The target was a pleckstrin homology (PH) domain from rat Arf-GAP with dual PH domain-containing protein 2.

Target sequence: PGDREGFLWKRGRDNSQFLRRRFVLLSREGLLKYYTKEEGKTPKAIINIKDLNATFQTEKIGHPHGLQITYRKEGQTRNLFVYHDSGKEIVDWFNALRAARL

The site combined a strand surface, including Trp9, Phe18, Arg20 and Tyr83, with neighbouring loops around Ser16 and from Thr58 to His65. The binder was a nanobody of 121 residues, numbered sequentially rather than by an antibody scheme.

Starting nanobody: EVQLVESGGGLVQAGGSLRLSCAASGRAIGEHSIGWFRQAPGKERTFVARIGLSKDTTYYADSVKGRFTISRDNAKNTVYLQMNSLKPEDTAIYYCAALVRVAKWRRKFYWGQGTQVTVSS

The predicted pose of the binder on its target:
Amino acid sequence: PGDREGFLWKRGRDNSQFLRRRFVLLSREGLLKYYTKEEGKTPKAIINIKDLNATFQTEKIGHPHGLQITYRKEGQTRNLFVYHDSGKEIVDWFNALRAARL
Amino acid sequence: EVQLVESGGGLVQAGGSLRLSCAASGRAIGEHSIGWFRQAPGKERTFVARIGLSKDTTYYADSVKGRFTISRDNAKNTVYLQMNSLKPEDTAIYYCAALVRVAKWRRKFYWGQGTQVTVSS
């Protein structure tokens, strides 16, 4: 399993829009990060991948090639909903997340 | 901006059919992914079907696969949802929605007003 970086459309807080965010998977550190700006140095979120699970999801996202990333933070279950225009890309992300978690 | 107007809803007996239309203005529907969502009383709005920029790229919720067909007529700037084998659980307000890229980093849903579909048993 290796690192992966790329852009995904992330569902916004109000569920009415998608925001293009740079996602970075750091396999050795066990972290998934995303940034609000392409060149930003401070991540918007840092997620421990040992506490995360990814499943394919279309209905809740309202777009094909979607991934529901469920994780726990301070005893609460949280969800990120992301998609890509390319189905291959979302499958590659799914596989990268599963591999890094193992 | 894009404006969407749904039509074709109504009352129909279970097993029947309806065709919904979504007429778009402001921007051509061939430039955007257009979809249908529905909202039953007391429930959140959920995905039904979506047609992509190519008319060959269609997607359906599992609950409607094989019964509903989404299609597009770019010349009329209209998207259709053919609903066959209707069931009482299909009863809902049906909304047409366009997912429009409004900025380099942002896509936004634009919604129609909705059209009521009621399926009686």

All structures and binding outcomes here were computed, and none came from an experiment. Initially, the nanobody's third complementarity-determining region (CDR3) lay along the target's strands, while CDR2 and the framework met the loop around target Gly62. Each design made swaps in the incumbent, the best nanobody so far, and was compared with it.

## Design 1: positions 50 and 107

Swapping arginine 50 to lysine and arginine 107 to threonine greatly reduced predicted binding. No reliable pose emerged. In the starting nanobody, Arg50 of CDR2 hydrogen-bonded to the backbone of target Gly62. Arg107 of CDR3 lay against target Trp9, paired its backbone with Phe18, hydrogen-bonded to Tyr83 and formed a salt bridge with Asp85. Threonine, short and uncharged, could hardly reproduce all this, though either swap might have contributed.

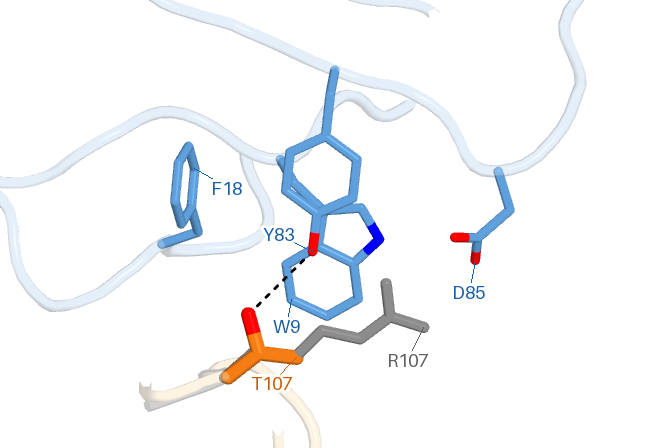
Arginine 107 to threonine near target Trp9, Phe18, Tyr83 and Asp85, with the old side chain gray, the new one orange and target residues blue. Here and below, any dashes link polar atoms that lie close in one sampled model; some don't hold up in repeat predictions, and the text doesn't count them.

## Design 2: positions 104 and 107

Changing lysine 104 to alanine and arginine 107 to tyrosine was predicted to diminish binding sharply. Again the placement was uncertain. Lys104 of CDR3 had only grazed target Trp9 and Arg20, so suspicion fell on position 107, where tyrosine offered no positive charge for target Asp85.

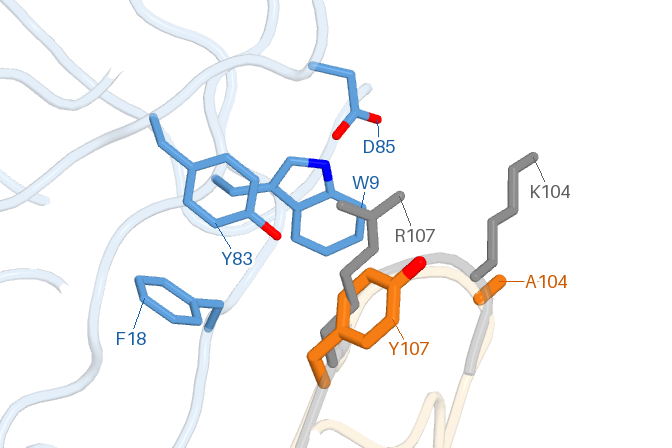
Arginine 107 to tyrosine and lysine 104 to alanine, with target Trp9, Phe18, Tyr83 and Asp85.

## Design 3: positions 105 and 106

With tryptophan 105 to valine and arginine 106 to leucine, both in CDR3, predicted binding was essentially unchanged. Valine gave up the large ring's contacts with target Phe7 and Glu38 but kept the backbone pairing with Arg20. Leucine still rested on target Gln17 and Leu19, without the hydrogen bond to Gln17. Neither original side chain seemed essential, and the starting nanobody remained the incumbent.

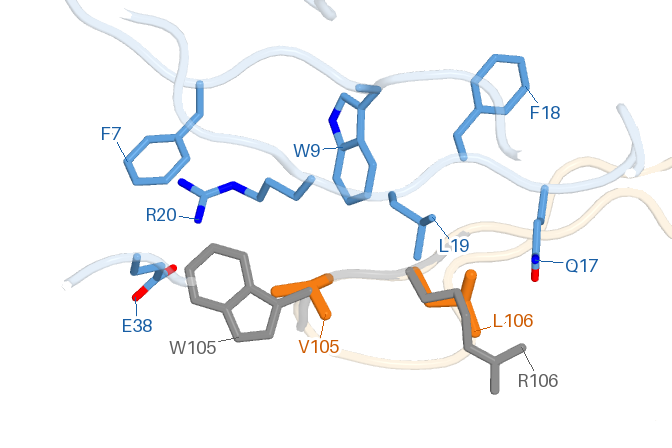
Tryptophan 105 to valine and arginine 106 to leucine, with target Phe7, Gln17, Leu19, Arg20 and Glu38.

## Design 4: positions 106 and 109

Arginine 106 to glutamate, together with phenylalanine 109 to tyrosine in CDR3, made the modelled interaction much stronger. Despite its reversed charge, Glu106 kept the contacts with target Gln17 and Leu19. Tyr109 preserved the backbone pairing with target Ser16 and the packing on Phe18, and added a hydrogen bond to the backbone of Gly62, presumably through its hydroxyl.

Binder Arg50 lost its own bond to that glycine, while framework Arg45 and Phe47 gained backbone hydrogen bonds to target Asn15 and Glu59, respectively. Tyrosine plausibly tied the strand and loop contacts together, but its effect was not isolated. Both swaps were carried forward.

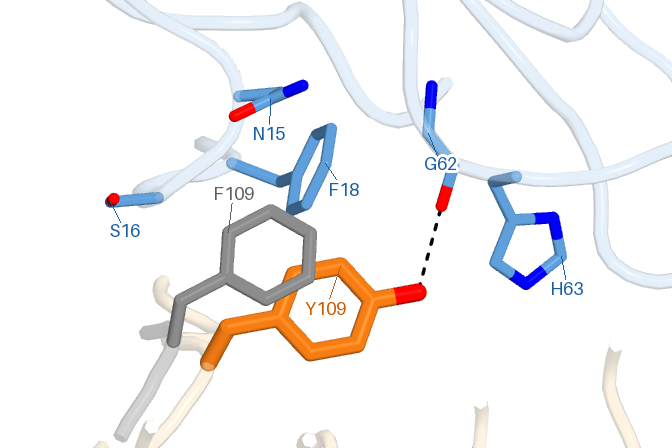
Phenylalanine 109 to tyrosine, with target Asn15, Ser16, Phe18, Gly62 and His63.

## Design 5: positions 101 and 109

Predicted binding held steady after swapping arginine 101 to serine and tyrosine 109 to arginine. Ser101 in CDR3 lost contact with target Trp9 but removed a positive charge near target Arg20. Arg109 left target Phe18 and hydrogen-bonded to the backbones of Asn15 and Ile61. The recently gained framework bonds disappeared, while binder Lys104 found a salt bridge with target Glu38. Gains and losses may have cancelled, and the incumbent stayed.

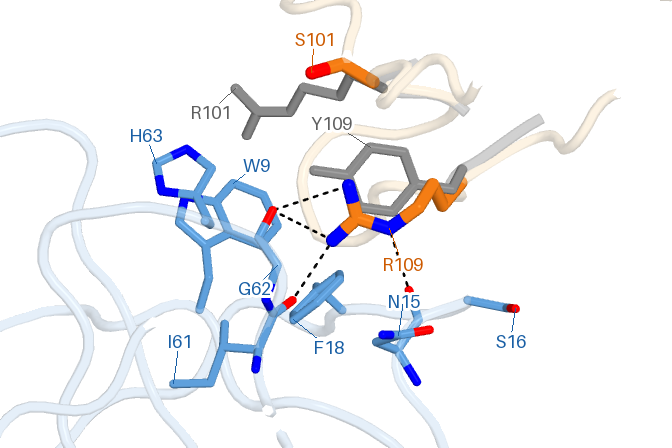
Tyrosine 109 to arginine and arginine 101 to serine, with target Trp9, Asn15, Phe18 and Ile61.

## Design 6: positions 50 and 55

The CDR2 swaps arginine 50 to leucine and lysine 55 to glycine improved predicted binding. In the incumbent, Arg50 hydrogen-bonded to target His63 and touched both His63 and Pro64; leucine kept only the proline contact. An uncharged side chain may have sat more comfortably against that nonpolar ring. Position 55 made no lasting contact before or after, although an indirect effect was possible. This design became the incumbent.

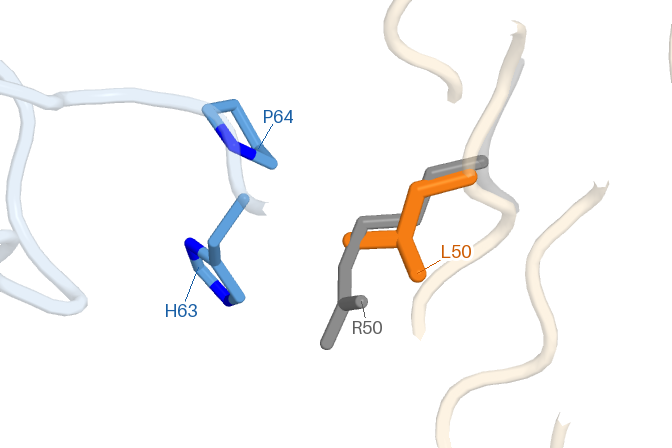
Arginine 50 to leucine, with target His63 and Pro64.

## Design 7: positions 104 and 107

Lysine 104 to methionine with arginine 107 to glutamine was expected to reduce affinity. Position 104 remained peripheral. Gln107 kept the contact with target Trp9 and the hydrogen bonds to Phe18 and Tyr83, but lost the packing on Phe18 and the salt bridge with Asp85. This suggested that a long polar side chain could do only part of arginine's job.

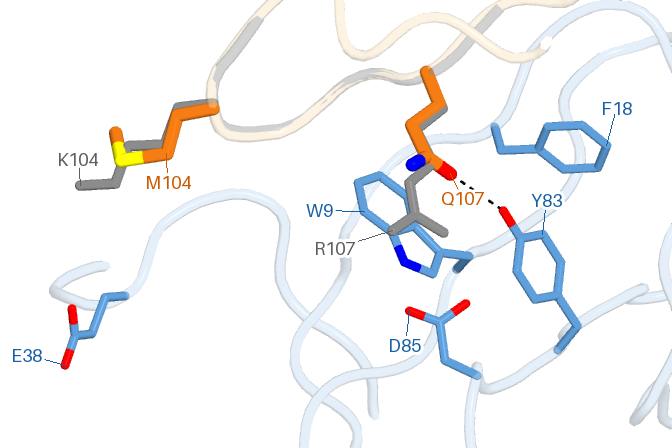
Arginine 107 to glutamine and lysine 104 to methionine, with target Trp9, Phe18, Glu38, Tyr83 and Asp85.

## Design 8: positions 28 and 105

Changing alanine 28 to proline and tryptophan 105 to glutamate left the modelled interaction about as strong as before. Position 28, in CDR1, made no persistent contact. Glu105 shed the packing on target Phe7 and Glu38 and brought a like charge near the latter, yet kept the backbone pairing with Arg20, which apparently mattered more.

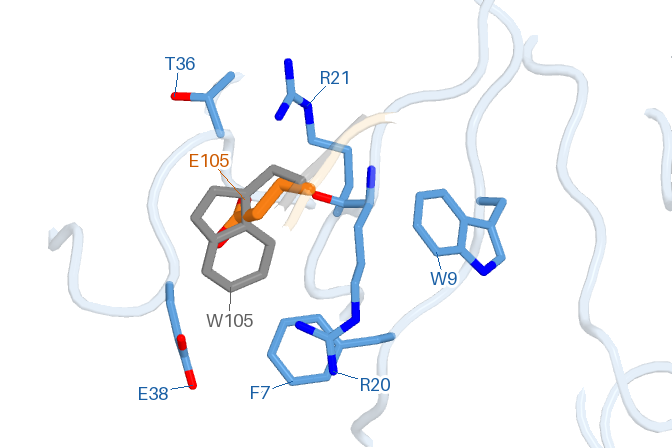
Tryptophan 105 to glutamate, with target Phe7, Arg20 and Glu38.

## Design 9: positions 59 and 109

The modelled interaction became far weaker with tyrosine 59 to proline and tyrosine 109 to tryptophan. Tyr59 of CDR2 had covered target Pro64 and His65; proline reached only Pro64 and may have distorted the binder's backbone. Trp109 retained the contacts with target Ser16, Phe18 and Gly62, although binder Trp111 lost a hydrogen bond to Ser16. Either the proline or the bulkier ring could have been responsible.

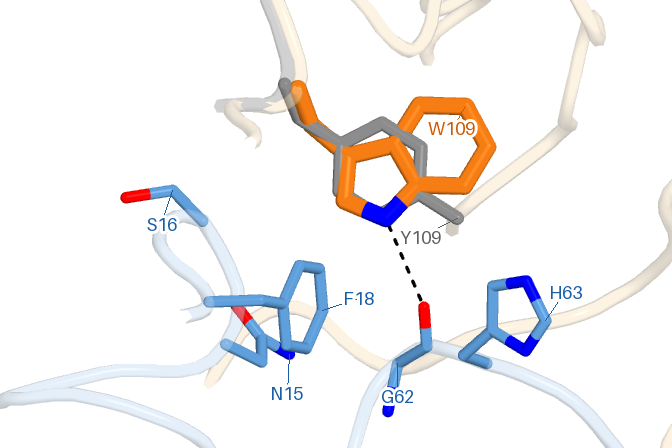
Tyrosine 109 to tryptophan, with target Ser16, Phe18 and Gly62.

## Design 10: positions 50 and 109

Swapping leucine 50 to isoleucine and tyrosine 109 to histidine cut predicted binding substantially. Ile50 still touched target Pro64 and added His63. His109, however, kept only the backbone pairing with target Ser16, losing Phe18 and Gly62, and the framework bonds to target Asn15 and Glu59 vanished. Histidine was probably too short to span the site, though isoleucine's branching could also have mattered.

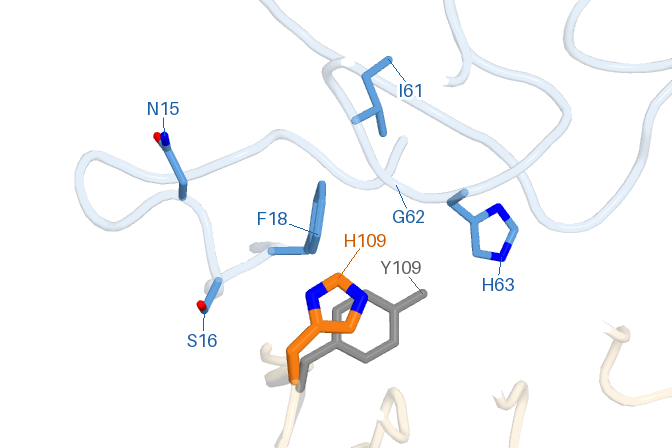
Tyrosine 109 to histidine, with target Ser16, Phe18 and Gly62.

## Design 11: positions 59 and 107

Tyrosine 59 to leucine plus arginine 107 to tyrosine was expected to reduce affinity severely. With no dependable pose, new contacts could not be assigned. The swaps removed both the ring that lay over target Pro64 and His65 and the charge paired with target Asp85. Tyr107 had now accompanied a large predicted loss with different partner swaps, suggesting a poor fit.

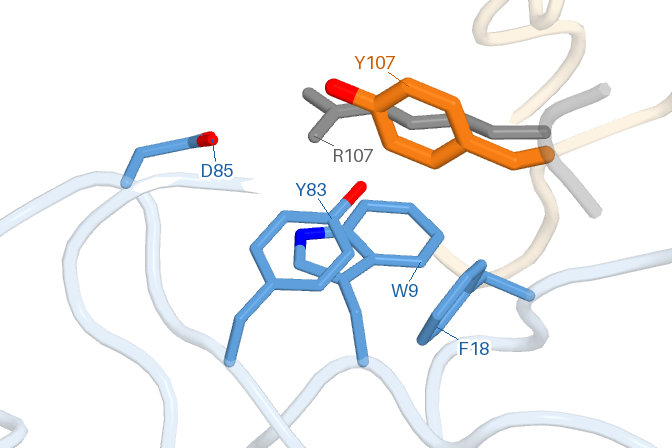
Arginine 107 to tyrosine, with target Trp9, Phe18, Tyr83 and Asp85.

## Design 12: positions 105 and 109

Predicted binding fell steeply with tryptophan 105 to lysine and tyrosine 109 to leucine. Lys105 kept the backbone pairing with target Arg20 and gained a salt bridge with Glu38. Leu109 touched target Gly62 without hydrogen-bonding to it and left Phe18, while the framework again lost its bonds to target Asn15 and Glu59. Given the earlier tolerance at 105, leucine was the likelier cause.

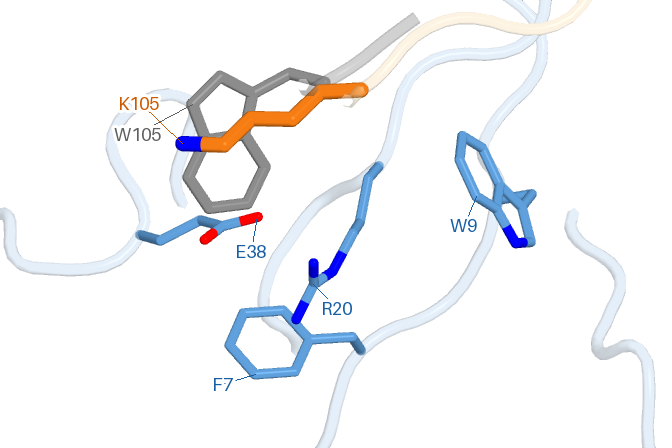
Tryptophan 105 to lysine, with target Phe7, Arg20 and Glu38.

## Design 13: positions 101 and 105

Arginine 101 to glutamine and tryptophan 105 to glutamate had little effect on predicted binding. Gln101 stayed against target Trp9 without placing a positive charge near Arg20. Glu105 formed a salt bridge with target Arg20, but lost Phe7 and sat close to the negatively charged Glu38, which may have offset any benefit.

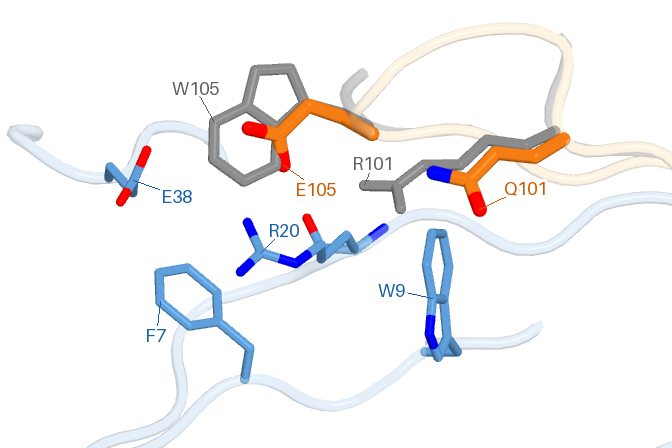
Tryptophan 105 to glutamate and arginine 101 to glutamine, with target Phe7, Trp9, Arg20 and Glu38.

## Design 14: positions 104 and 105

Expected affinity was about the same after lysine 104 to arginine and tryptophan 105 to glutamate. Arg104 turned a glancing contact with target Glu38 into a salt bridge, while Glu105 again kept the backbone pairing with target Arg20 and lay near Glu38. Charge pairs at this edge probably earned little, as is common where water competes for them.

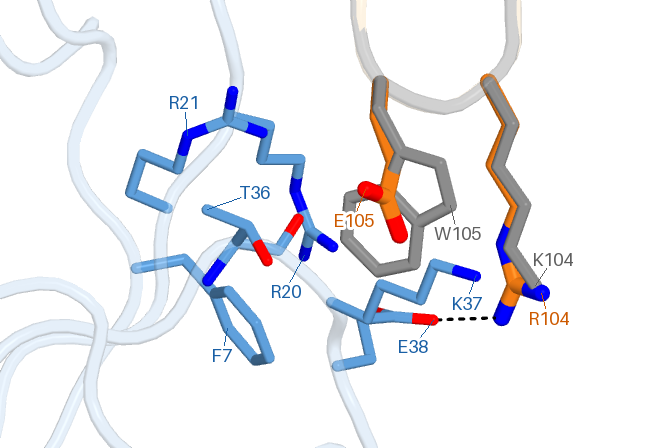
Tryptophan 105 to glutamate and lysine 104 to arginine, with target Phe7, Arg20 and Glu38.

## Design 15: positions 99 and 107

Swapping leucine 99 to alanine and arginine 107 to proline was predicted to diminish binding drastically. The nanobody could not be placed with confidence. Leu99 of CDR3 had rested on target Phe18, which alanine would struggle to reach. Proline lacks both the charge to pair with target Asp85 and the amide hydrogen used in strand pairing, so both swaps plausibly hurt.

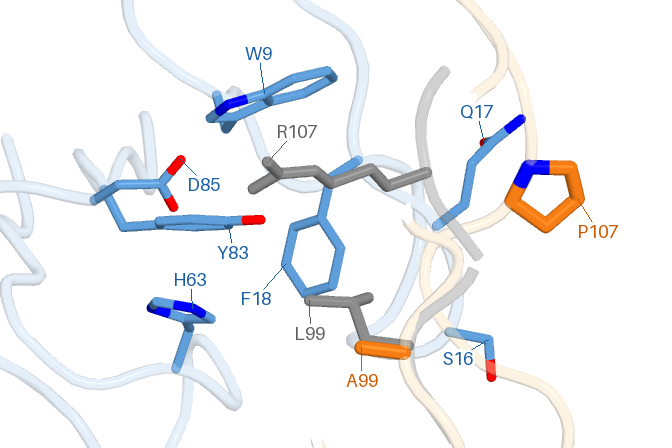
Arginine 107 to proline and leucine 99 to alanine, laid onto the incumbent's pose, with target Trp9, Phe18, Tyr83 and Asp85.

## Design 16: positions 59 and 109

Tyrosine 59 to alanine with tyrosine 109 to valine left the modelled interaction much weaker. Ala59 lost target His65. Val109 still touched target Ser16 and Phe18 but had no hydrogen bond to Gly62, and the framework bonds to target Asn15 and Glu59 were lost. Shortening both side chains probably loosened the hold on the loop.

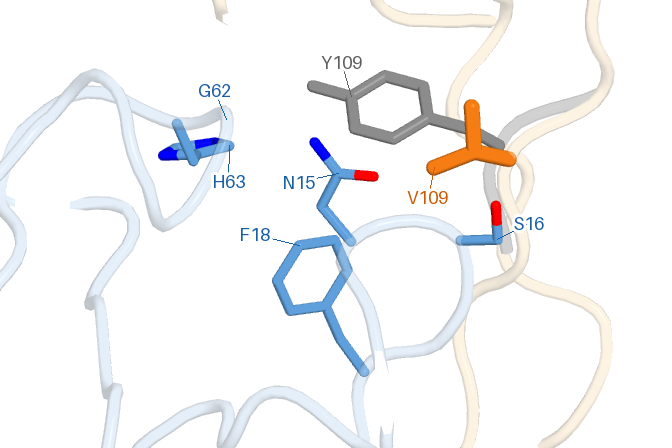
Tyrosine 109 to valine, with target Ser16, Phe18 and Gly62.

## Design 17: positions 50 and 101

Returning leucine 50 to arginine while swapping arginine 101 to glutamine reduced predicted binding. Arg50 lay against target His63 and Pro64 without a hydrogen bond, and Gln101 kept its contact with target Trp9. Since Gln101 had been tolerated in design 13, the likelier cost was an unpaired charge against the loop, consistent with design 6.

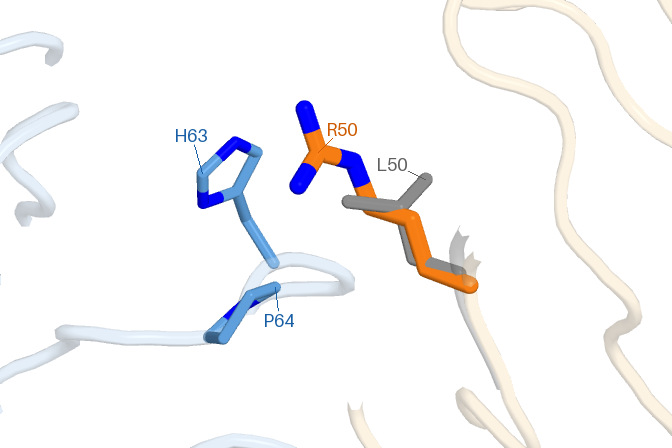
Leucine 50 to arginine, with target His63 and Pro64.

## Design 18: positions 50 and 59

With leucine 50 to glutamine and tyrosine 59 to phenylalanine, predicted binding barely moved. Gln50 still met target Pro64, and Phe59 covered both Pro64 and His65. Position 50 apparently accepted a neutral polar side chain, and the hydroxyl at 59 seemed dispensable.

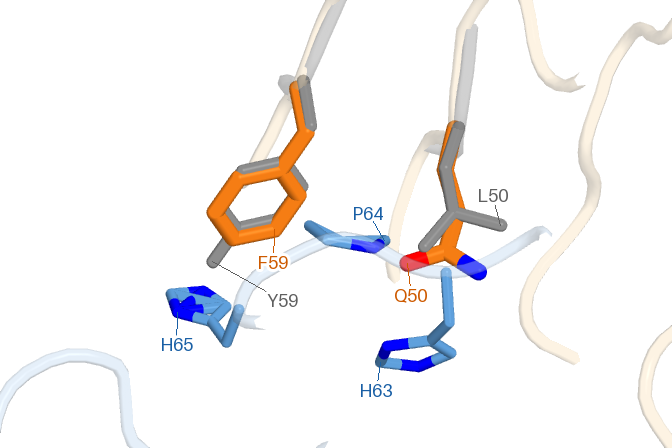
Tyrosine 59 to phenylalanine and leucine 50 to glutamine, with target His63, Pro64 and His65.

## What the target favored

Design 6 was the best overall, with a confidently modelled interface and predicted binding greatly improved over the start. It carried arginine 50 to leucine, lysine 55 to glycine, arginine 106 to glutamate and phenylalanine 109 to tyrosine.

Final nanobody: EVQLVESGGGLVQAGGSLRLSCAASGRAIGEHSIGWFRQAPGKERTFVALIGLSGDTTYYADSVKGRFTISRDNAKNTVYLQMNSLKPEDTAIYYCAALVRVAKWERKYYWGQGTQVTVSS

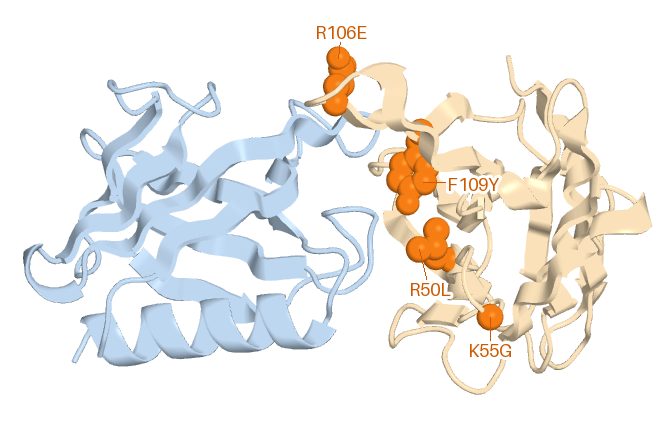
The final complex, with the target pale blue, the nanobody pale orange and side chains that differ from the start as orange spheres.

The predictions favored a CDR3 that paired its backbone with target Ser16, Phe18 and Arg20, while CDR2 and framework Phe47 held the loop from target Thr58 to His65. Binder position 107 appeared to need arginine, long enough to lie along target Trp9 and charged to meet Asp85. Position 109 favored tyrosine, touching target Phe18 while hydrogen-bonding to the loop backbone; arginine, also a long donor, was tolerated alongside Ser101. Against target Pro64, the models favored neutral leucine or glutamine at binder position 50 and an aromatic ring at 59. Binder positions 101, 105 and 106 accepted varied chemistry.

Because swaps came in pairs, individual effects remained inferences. With that caution, the predictions argued against replacing Arg107, placing histidine, leucine or valine at 109, removing the ring at 59, or restoring a positive charge at 50.